# Fitting a minibinder to a four-helix bundle

A surface built from helices poses a mixed chemical problem. Its leucines, isoleucines and phenylalanines offer oily patches to cover, while the polar groups among them need either water or a hydrogen-bond partner. Here the surface belongs to a bacterial four-helix bundle protein, and an 81-residue minibinder lays its second helix along it. The structures and binding outcomes below are all computed predictions, with no measurements behind them.

Target sequence: MKLQTDNAVLVLNYQFALHVVKLNQYLTTEKKEYVLSKQLLRSGTSIGANLNEAQAAISKKDFIAKMSIASKEAIEIGYWLNLLADSEYIDRNSVKTQAIFTE

Starting binder: DEDEEEEKKAAKLVKKLEKELEEEIKEEEEEEEDDDDDDDDDEDEKEEKIIKVDVQLLQAQLLYLKIILFRIINKIAKKNN

Structure prediction before any mutation:
């Protein structure tokens, strides 16, 4: 893969995607939630796929289409996160570093 | 430019939360090394206690992404003479 950009969007997306992977691991291992987590993971990694396709766009219209799909996926993720929080699978204010697993 | 201000606010929030998470991770790593007394096996399976997920940071990253993507799309789609 030949990414030759220091585009902040590409860096931010990769960091976000890694974080989504971590959330999926948490949901599947700690909460035994597999359905919404799968949707979150699919949408969260799809942003990068569309951003990469936009880098190879054959036209301005094609570029906008790929970027628009990435934007739509980002909006969809927000819905999944809210659903997970409102169903008490995650805590909107929590950092899962120490206190989660003191038994 | 109002769009640029929103993006700067989101970027600042992401950086702030990233620094806070990094500091929390480093503090936890130091505690584990400072306790060379083997409390890592203090009877109750400590491996399952740390998955580094920060929901606030994740939401901030998502907001920043949404703002950036929207701005890029609008600038290109509405780029006129």
């Amino acid at each position: 893969m030949k990414l030759q950009t220091d585009n902040a969007v590409l860096v931010l997306n990769y960091q976000f995607a890694l974080h989504v992977v971590k959330l999926n691991q948490y949901l599947t291992t700690e909460k035994k939630e597999y359905v919404l987590s799968k949707q979150l993971l699919r949408s969260g990694t799809s942003i990068g796929a569309n951003l990469n396709e936009a880098q190879a766009a054959i036209s301005k219209k094609d570029f906008i289409a790929k970027m628009s799909i990435a934007s739509k996926e980002a909006i969809e993720i927000g819905y999944w996160l809210n659903l997970l929080a409102d169903s008490e699978y995650i805590d909107r204010n929590s950092v899962k570093t120490q206190a989660i697993f003191t038994e | 430019d109002e769009d640029e201000e929103e993006e700067k606010k989101a970027a600042k929030l992401v950086k702030k939360l990233e620094k806070e998470l990094e500091e929390e991770i480093k503090e936890e790593e130091e505690e584990e090394e400072d306790d060379d007394d083997d409390d890592d096996d203090d009877e109750d399976e400590k491996e399952e206690k740390i998955i580094k997920v920060d929901v606030q940071l994740l939401q901030a990253q998502l907001l920043y992404l949404k703002i950036i993507l929207f701005r890029i799309i609008n600038k290109i789609a509405k780029k006129n003479n």

Each trial mutates the parent sequence, meaning the best binder so far. Mutated residues always belong to the binder, and the residues they touch belong to the target.

## Trial 1: Q56E, Q61E, I68Q

Q: Q56 hydrogen-bonds to target N93, Q61 hydrogen-bonds to H19, and I68 rests on V9. Is this variant predicted to be affinity-enhancing, affinity-reducing or neutral?

A: Affinity-reducing, by prediction. E61 and Q68 keep the old contacts, but E56 loses its hydrogen bond. The binder shifts, giving up backbone hydrogen bonds to target K96 and H19, and these losses may explain the decline.

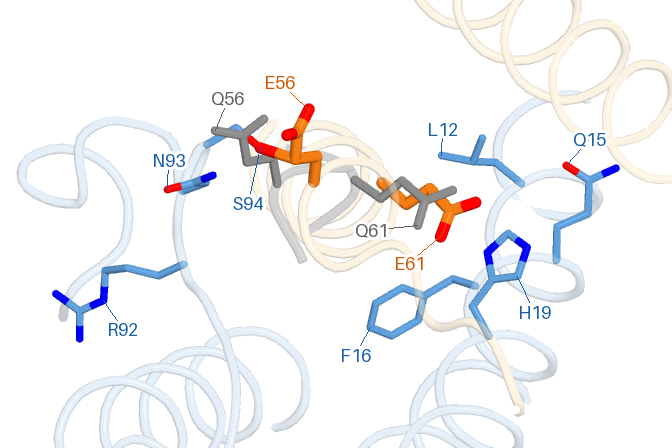
Q61E and Q56E near target F16, H19 and N93, with old side chains gray, new ones orange and target residues blue. Each close-up shows one of several predicted models, with close polar atoms joined by dashes; some don't hold up in repeat predictions, and the text doesn't count them.

## Trial 2: I50S, K52E, V55N, L65Q

Q: I50 grazes target T97 and K52 leans on it. V55 meets I90, D91 and R92, while L65 covers L12, N13 and F16. Do these mutations make the binder stickier?

A: No, it is predicted to be far less sticky. No reliable binding arrangement emerges. Polar amides at 55 and 65 plausibly suit those partly oily patches poorly.

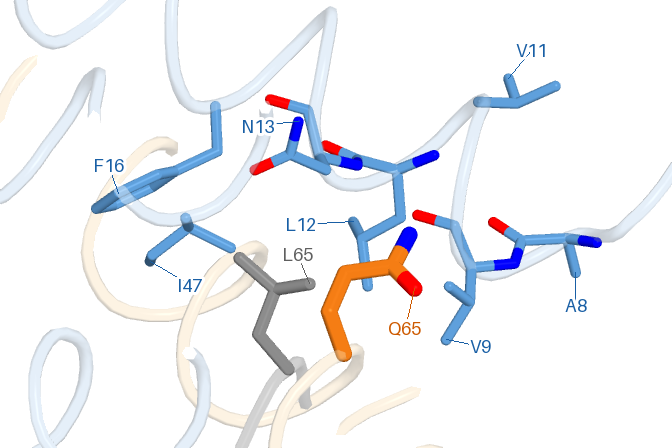
L65Q, laid onto the parent's pose, near target L12, N13 and F16.

## Trial 3: Q61H, L69Y, I73L, I76V

Q: Q61 bonds to target H19, L69 touches A70 and S71, I73 meets M67 and S68, and I76 contacts K60, F63 and I64. Does the variant bind better?

A: No, computed binding is worse, and the binder's placement is uncertain. Tyrosine may be too bulky at 69, although its effect is not isolated.

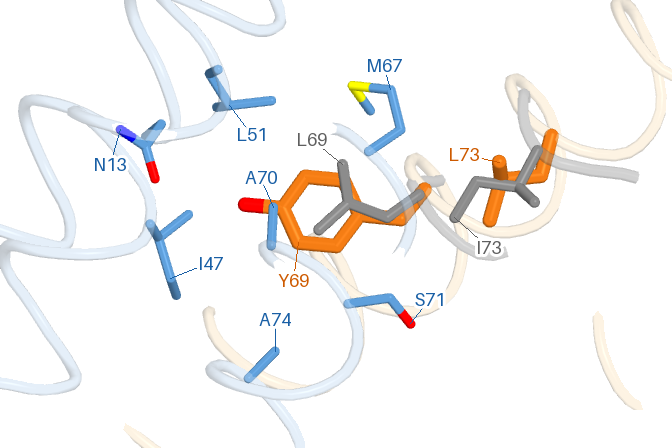
L69Y and I73L near target M67, A70 and S71.

## Trial 4: E28N, E48Q, V55N, K79F

Q: E28, E48 and K79 only brush target T97, F101 and K60, respectively, whereas V55 sits against the I90 loop. Suppose these mutations are introduced: what happens to binding?

A: It is expected to weaken greatly, with no dependable pose. Suspicion falls on V55N, which alters the only substantial contact and also appears in trial 2.

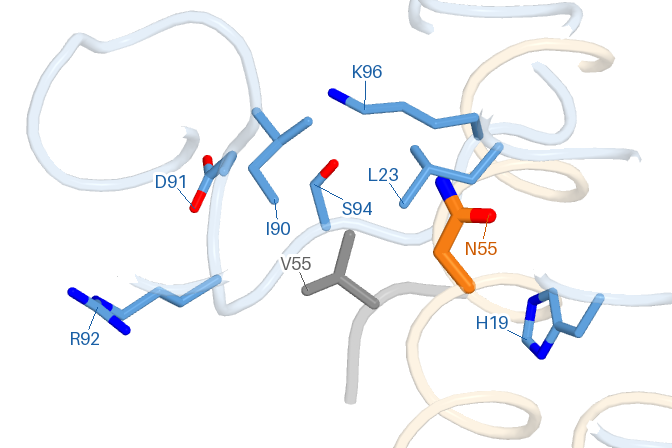
V55N, laid onto the parent's pose, near target I90, D91 and R92.

## Trial 5: E24S, E48S, L58I, Q61H

Q: E24 and E48 skim target V95 and F101. L58 lies against F16, H19 and L81, and Q61 bonds to H19. How would you classify the effect on affinity?

A: About neutral in the prediction, so the parent sequence stays. I58 trades F16 for L23, S48 meets F101, and H61 touches L12, Q15 and F16 without bonding to H19. Binder E18 gains a hydrogen bond to H19 as D54 loses one, so gains and losses may cancel.

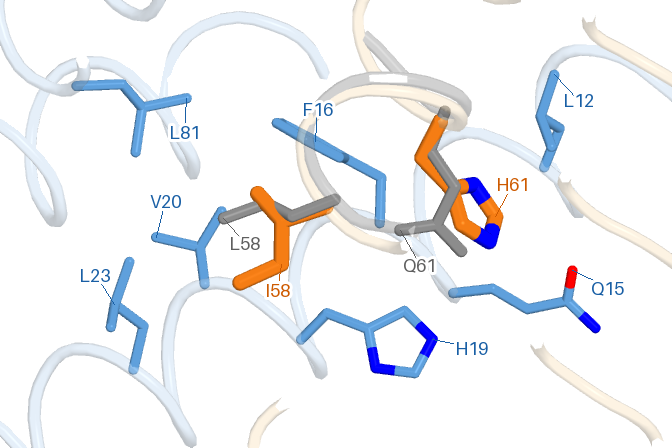
L58I and Q61H near target F16, H19 and L23.

## Trial 6: K49F, I50W, L62M

Q: K49 and I50 hardly reach target Q98 and T97, while L62 nestles among F16, A74 and I77. Is this variant stickier?

A: No, far less sticky as modelled, and it finds no convincing position. The longer methionine or the new aromatic rings may fit badly, but no contacts are available to settle it.

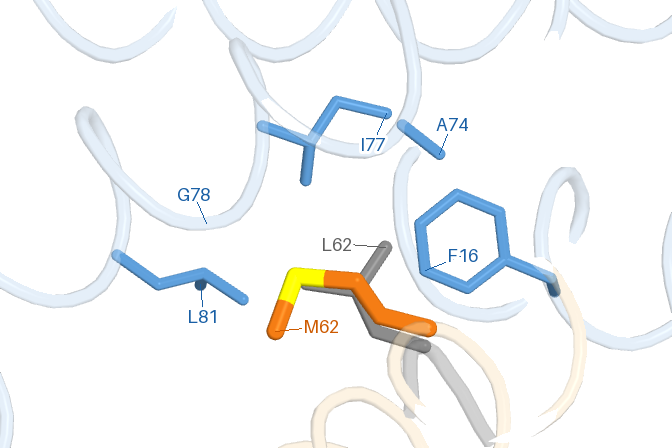
L62M near target F16, A74 and I77.

## Trial 7: K52L, Q61V, K66R

Q: K52 rests on target T97, Q61 bonds to H19, and K66 lies across A74 and I75. Does binding go up?

A: No, predicted binding is much worse, with no trustworthy pose. Valine's side chain cannot hydrogen-bond and is short and branched, so it may fill the space at 61 less well than glutamine or histidine.

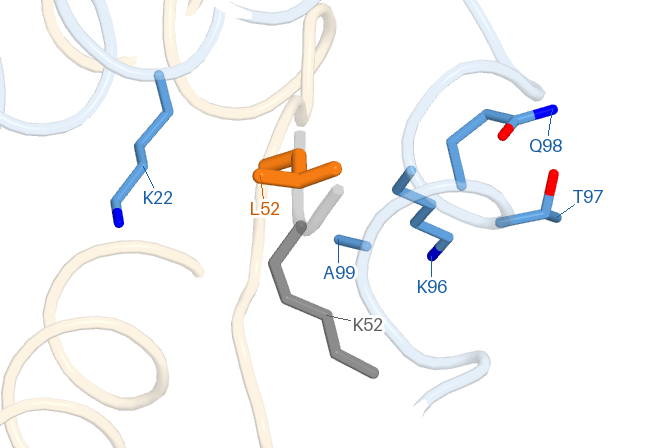
K52L near target K96, T97 and Q98.

## Trial 8: E28W, E31F, L57I, K79L

Q: L57 leans on target H19. E28 and K79 graze T97 and K60, and E31 has no lasting partner. What would these mutations do to binding?

A: They are predicted to weaken it sharply, leaving the complex poorly defined. Hydrophobic groups at the margins probably have little to bury against, and isoleucine may disturb the H19 contact.

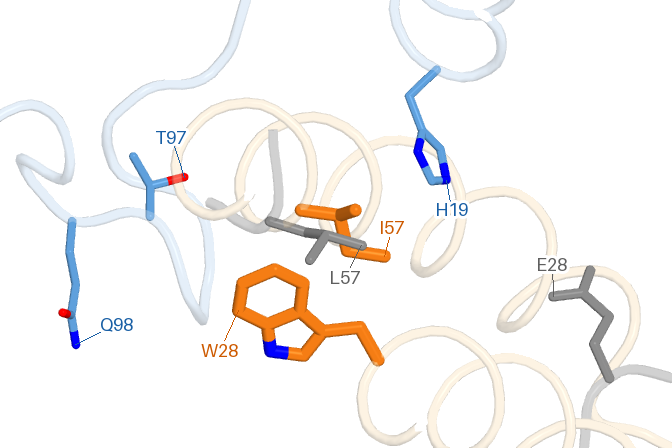
L57I and E28W near target H19, T97 and Q98.

## Trial 9: E24L, E28L, L58I, Q61E

Q: E24 and E28 lightly touch target V95 and T97, while L58 and Q61 both engage F16 and H19. Is this set enhancing, reducing or neutral?

A: It reduces computed affinity. Neither new leucine finds a steady partner, I58 swaps L81 for L23, and E61 keeps its H19 bond while binder D54 loses its own. As in trial 1, a charge beside target L12 and F16 may be costly.

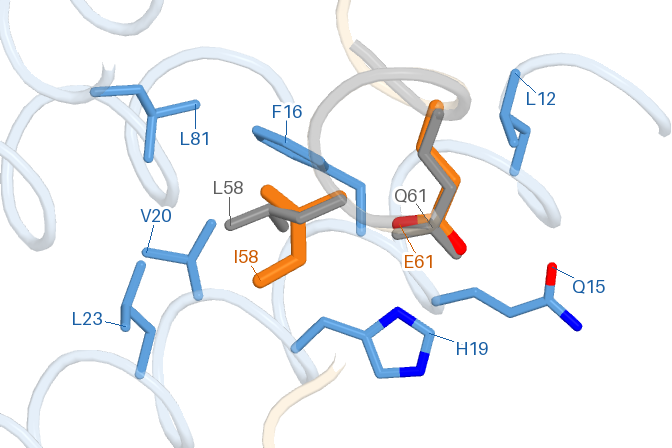
L58I and Q61E near target L12, F16 and H19.

## Trial 10: I50L, L57A, L58I

Q: I50 just reaches target T97, and L57 and L58 both press on H19. Do these mutations make a stickier binder?

A: No, the prediction is far less sticky, with no settled placement. Since L58I is tolerated in trial 5, trimming L57 away from H19 is a likelier cause, though I50L could contribute.

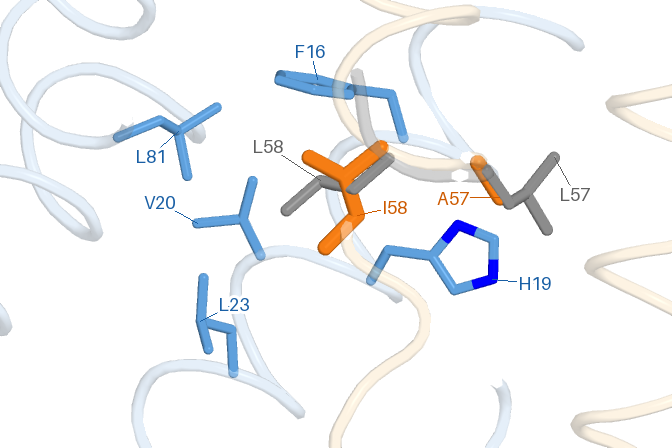
L58I and L57A near target F16, H19 and L23.

## Trial 11: E48D, L65V, I73S

Q: E48 brushes target F101, L65 covers L12, N13 and F16, and I73 meets M67 and S68. Does this version bind better?

A: No, it is expected to bind worse, and its pose is unresolved. Shorter side chains at 65 and 73 probably leave hydrophobic surface uncovered.

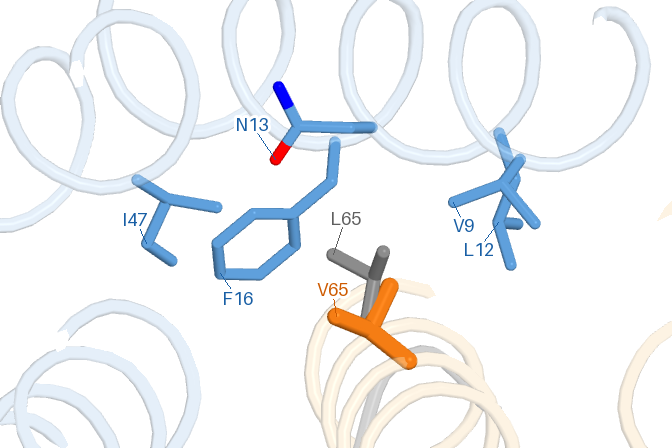
L65V near target L12, N13 and F16.

## Trial 12: D54L, L58I, Q59D, I73M

Q: D54 touches target V95 and bonds through its backbone to H19. L58 contacts F16, H19 and L81, Q59 skims L81, N82 and R92, and I73 meets M67 and S68. What happens to binding?

A: It is predicted to improve, and this variant becomes the parent sequence. The binder shifts, setting L54 on H19, K22 and L23, while I58 adds V20 and L23. D59 hydrogen-bonds to T97 and Q98, and M73 keeps the old partners.

Binder V53 loses its backbone bond to target K96, but fuller hydrophobic packing and a new polar anchor on that loop plausibly outweigh this. No single mutation can take the credit.

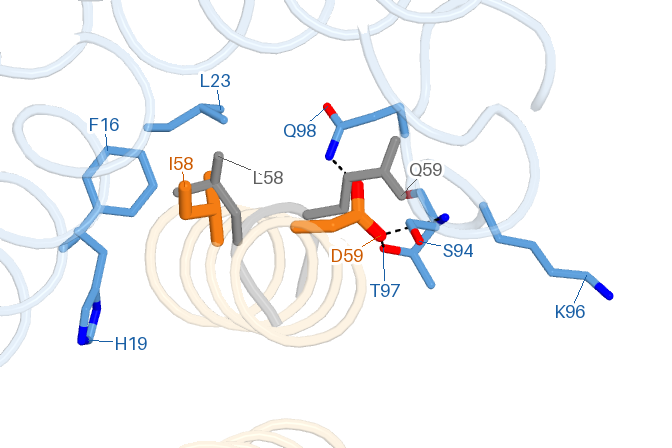
L58I and Q59D near target F16, L23, T97 and Q98.

## Trial 13: L54H, I58L, K79W, N80D

Q: L54 and I58 share target H19 and L23, K79 grazes M1, and N80 hydrogen-bonds to K60. Would you call this variant enhancing, reducing or neutral?

A: Reducing, in modelled affinity. L58 keeps the same partners and W79 rests on M1, but H54 loses L23 and D80 releases K60. Binder Q61 also loses its H19 bond. Together these losses probably outweigh the tryptophan contact.

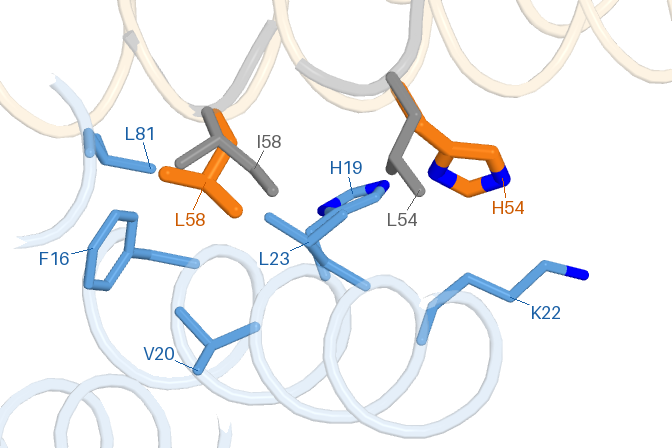
I58L and L54H near target H19, K22 and L23.

## Trial 14: E47L, L54F, I72V

Q: E47 touches target Y26 and sits near the like-charged E30. L54 covers H19, K22 and L23, and I72 meets M67. Is the mutant stickier?

A: No, it is predicted to be about equally sticky, and the parent sequence stays. The binder docks differently, with L47 near K60, F54 on I64, M67 and S68, and V72 by L23 and L81. The result therefore says little about how these residues suit their former sites.

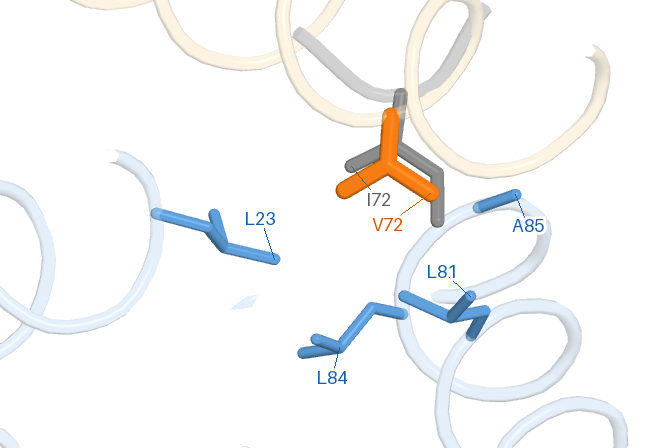
I72V, with the old binder laid onto the new pose, near target L23, L81, L84 and A85.

## Trial 15: L57M, D59E, L62E, I72V

Q: L57 touches target H19, D59 bonds to T97 and Q98, L62 sits among F16, A74, I77 and Q98, and I72 meets M67. Does binding get better?

A: No, computed binding is worse. In a different pose, M57 grazes S71, E59 approaches the like-charged D6, E62 bonds to the N13 backbone, and V72 meets I90 and S94. A charge at 62 may be unwelcome in its original oily site.

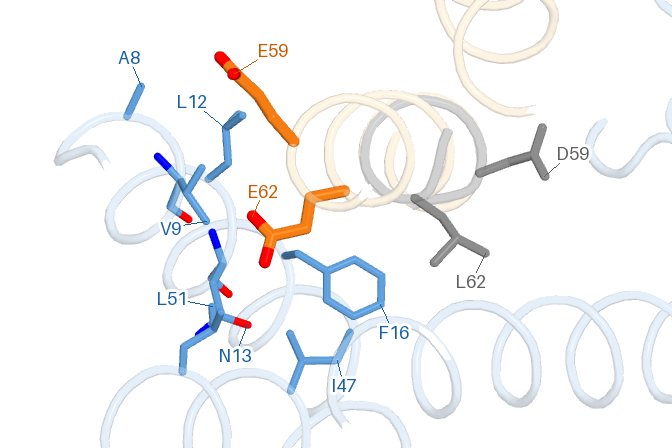
L62E and D59E near target V9, L12 and N13.

## Trial 16: L54M, Q56T, L62V

Q: L54 lies on target H19, K22 and L23, Q56 touches S94, and L62 occupies the patch around F16 and I77. Suppose all three change: what follows for binding?

A: It is expected to weaken greatly. The binder relocates, with M54 on I64, M67 and S68, V62 on L12, and T56 unpartnered. Threonine and valine branch near the backbone and may strain the helix, but the contacts do not identify a cause.

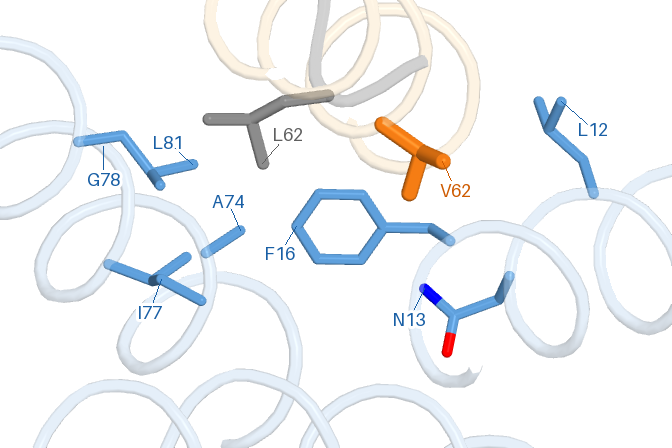
L62V near target L12, F16 and I77.

## Trial 17: Q61F, L65M, K79Q

Q: Q61 and L65 both cover target L12 and F16, Q61 also bonds to H19, and K79 brushes M1. Is affinity enhanced, reduced or unchanged?

A: Strongly reduced, by prediction. The pose shifts, F61 covers L12, N13 and F16 without the H19 bond, M65 retains only N13, and Q79 has no steady contact. The ring may crowd its neighbour at 65 off the patch.

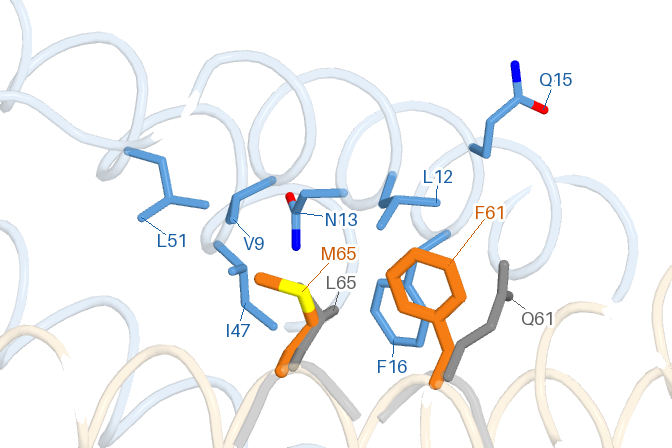
L65M and Q61F near target L12, N13 and F16.

## Trial 18: L62A, K66R, L69I

Q: L62 contacts target F16, A74, I77 and Q98, K66 lies on A74 and I75, and L69 touches only A70. Do these mutations make the binder stickier?

A: Yes, stickier as modelled, and the mutations are kept. A62 still meets F16 and I77, R66 keeps lysine's partners, and I69 reaches target L51, M67, A70 and S71. Binder I76 regains its backbone bond to K60, though D59 loses its Q98 bond.

A small, helix-friendly alanine may let the helix seat more closely. K66R also appears in the much poorer variant of trial 7, so its own value is unclear.

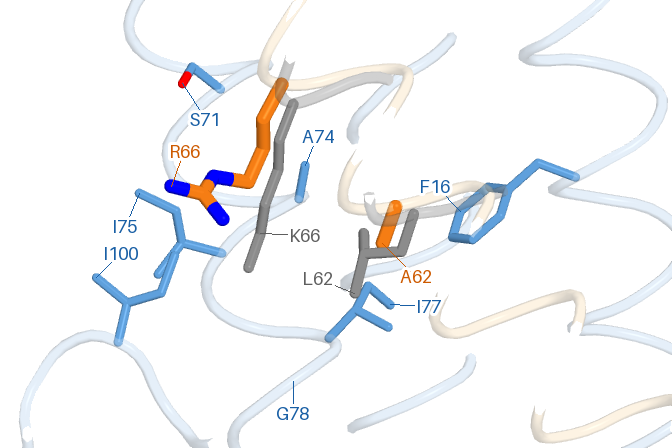
L62A and K66R near target F16, A74, I75 and I77.

## What this target wants from a binder

The best design comes from trial 18 and carries D54L, L58I, Q59D, L62A, K66R, L69I and I73M. It is predicted to bind far better than the starting binder, with a confidently modelled interface.

Final binder: DEDEEEEKKAAKLVKKLEKELEEEIKEEEEEEEDDDDDDDDDEDEKEEKIIKVLVQLIDAQALYLRIIIFRIMNKIAKKNN

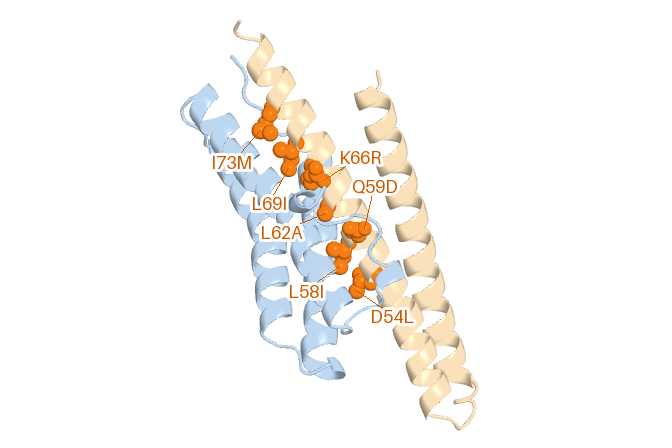
The final complex, with the target pale blue, the binder pale orange and side chains that differ from the start as orange spheres.

The predictions favor a hydrophobic stripe along the binder's second helix. L54, V55, L57 and I58 cover the region around target H19 and L23, and L65 covers target L12 and F16. Farther along, I69, I72, M73 and I76 follow the target helix bearing F63 and M67. Fit seems to matter more than bulk, since alanine suffices at 62.

They also favor polar side chains with definite partners: aspartate at 59 for the target's T97 loop, and glutamine at 61 for target H19.

They disfavor variants with polar residues at 55 or 65, replacements for leucine at 57 or 65, glutamate at 61 or 62, valine or phenylalanine at 61, or large hydrophobic groups at positions that scarcely reach the target. Because every trial combines mutations, each of these preferences remains an inference.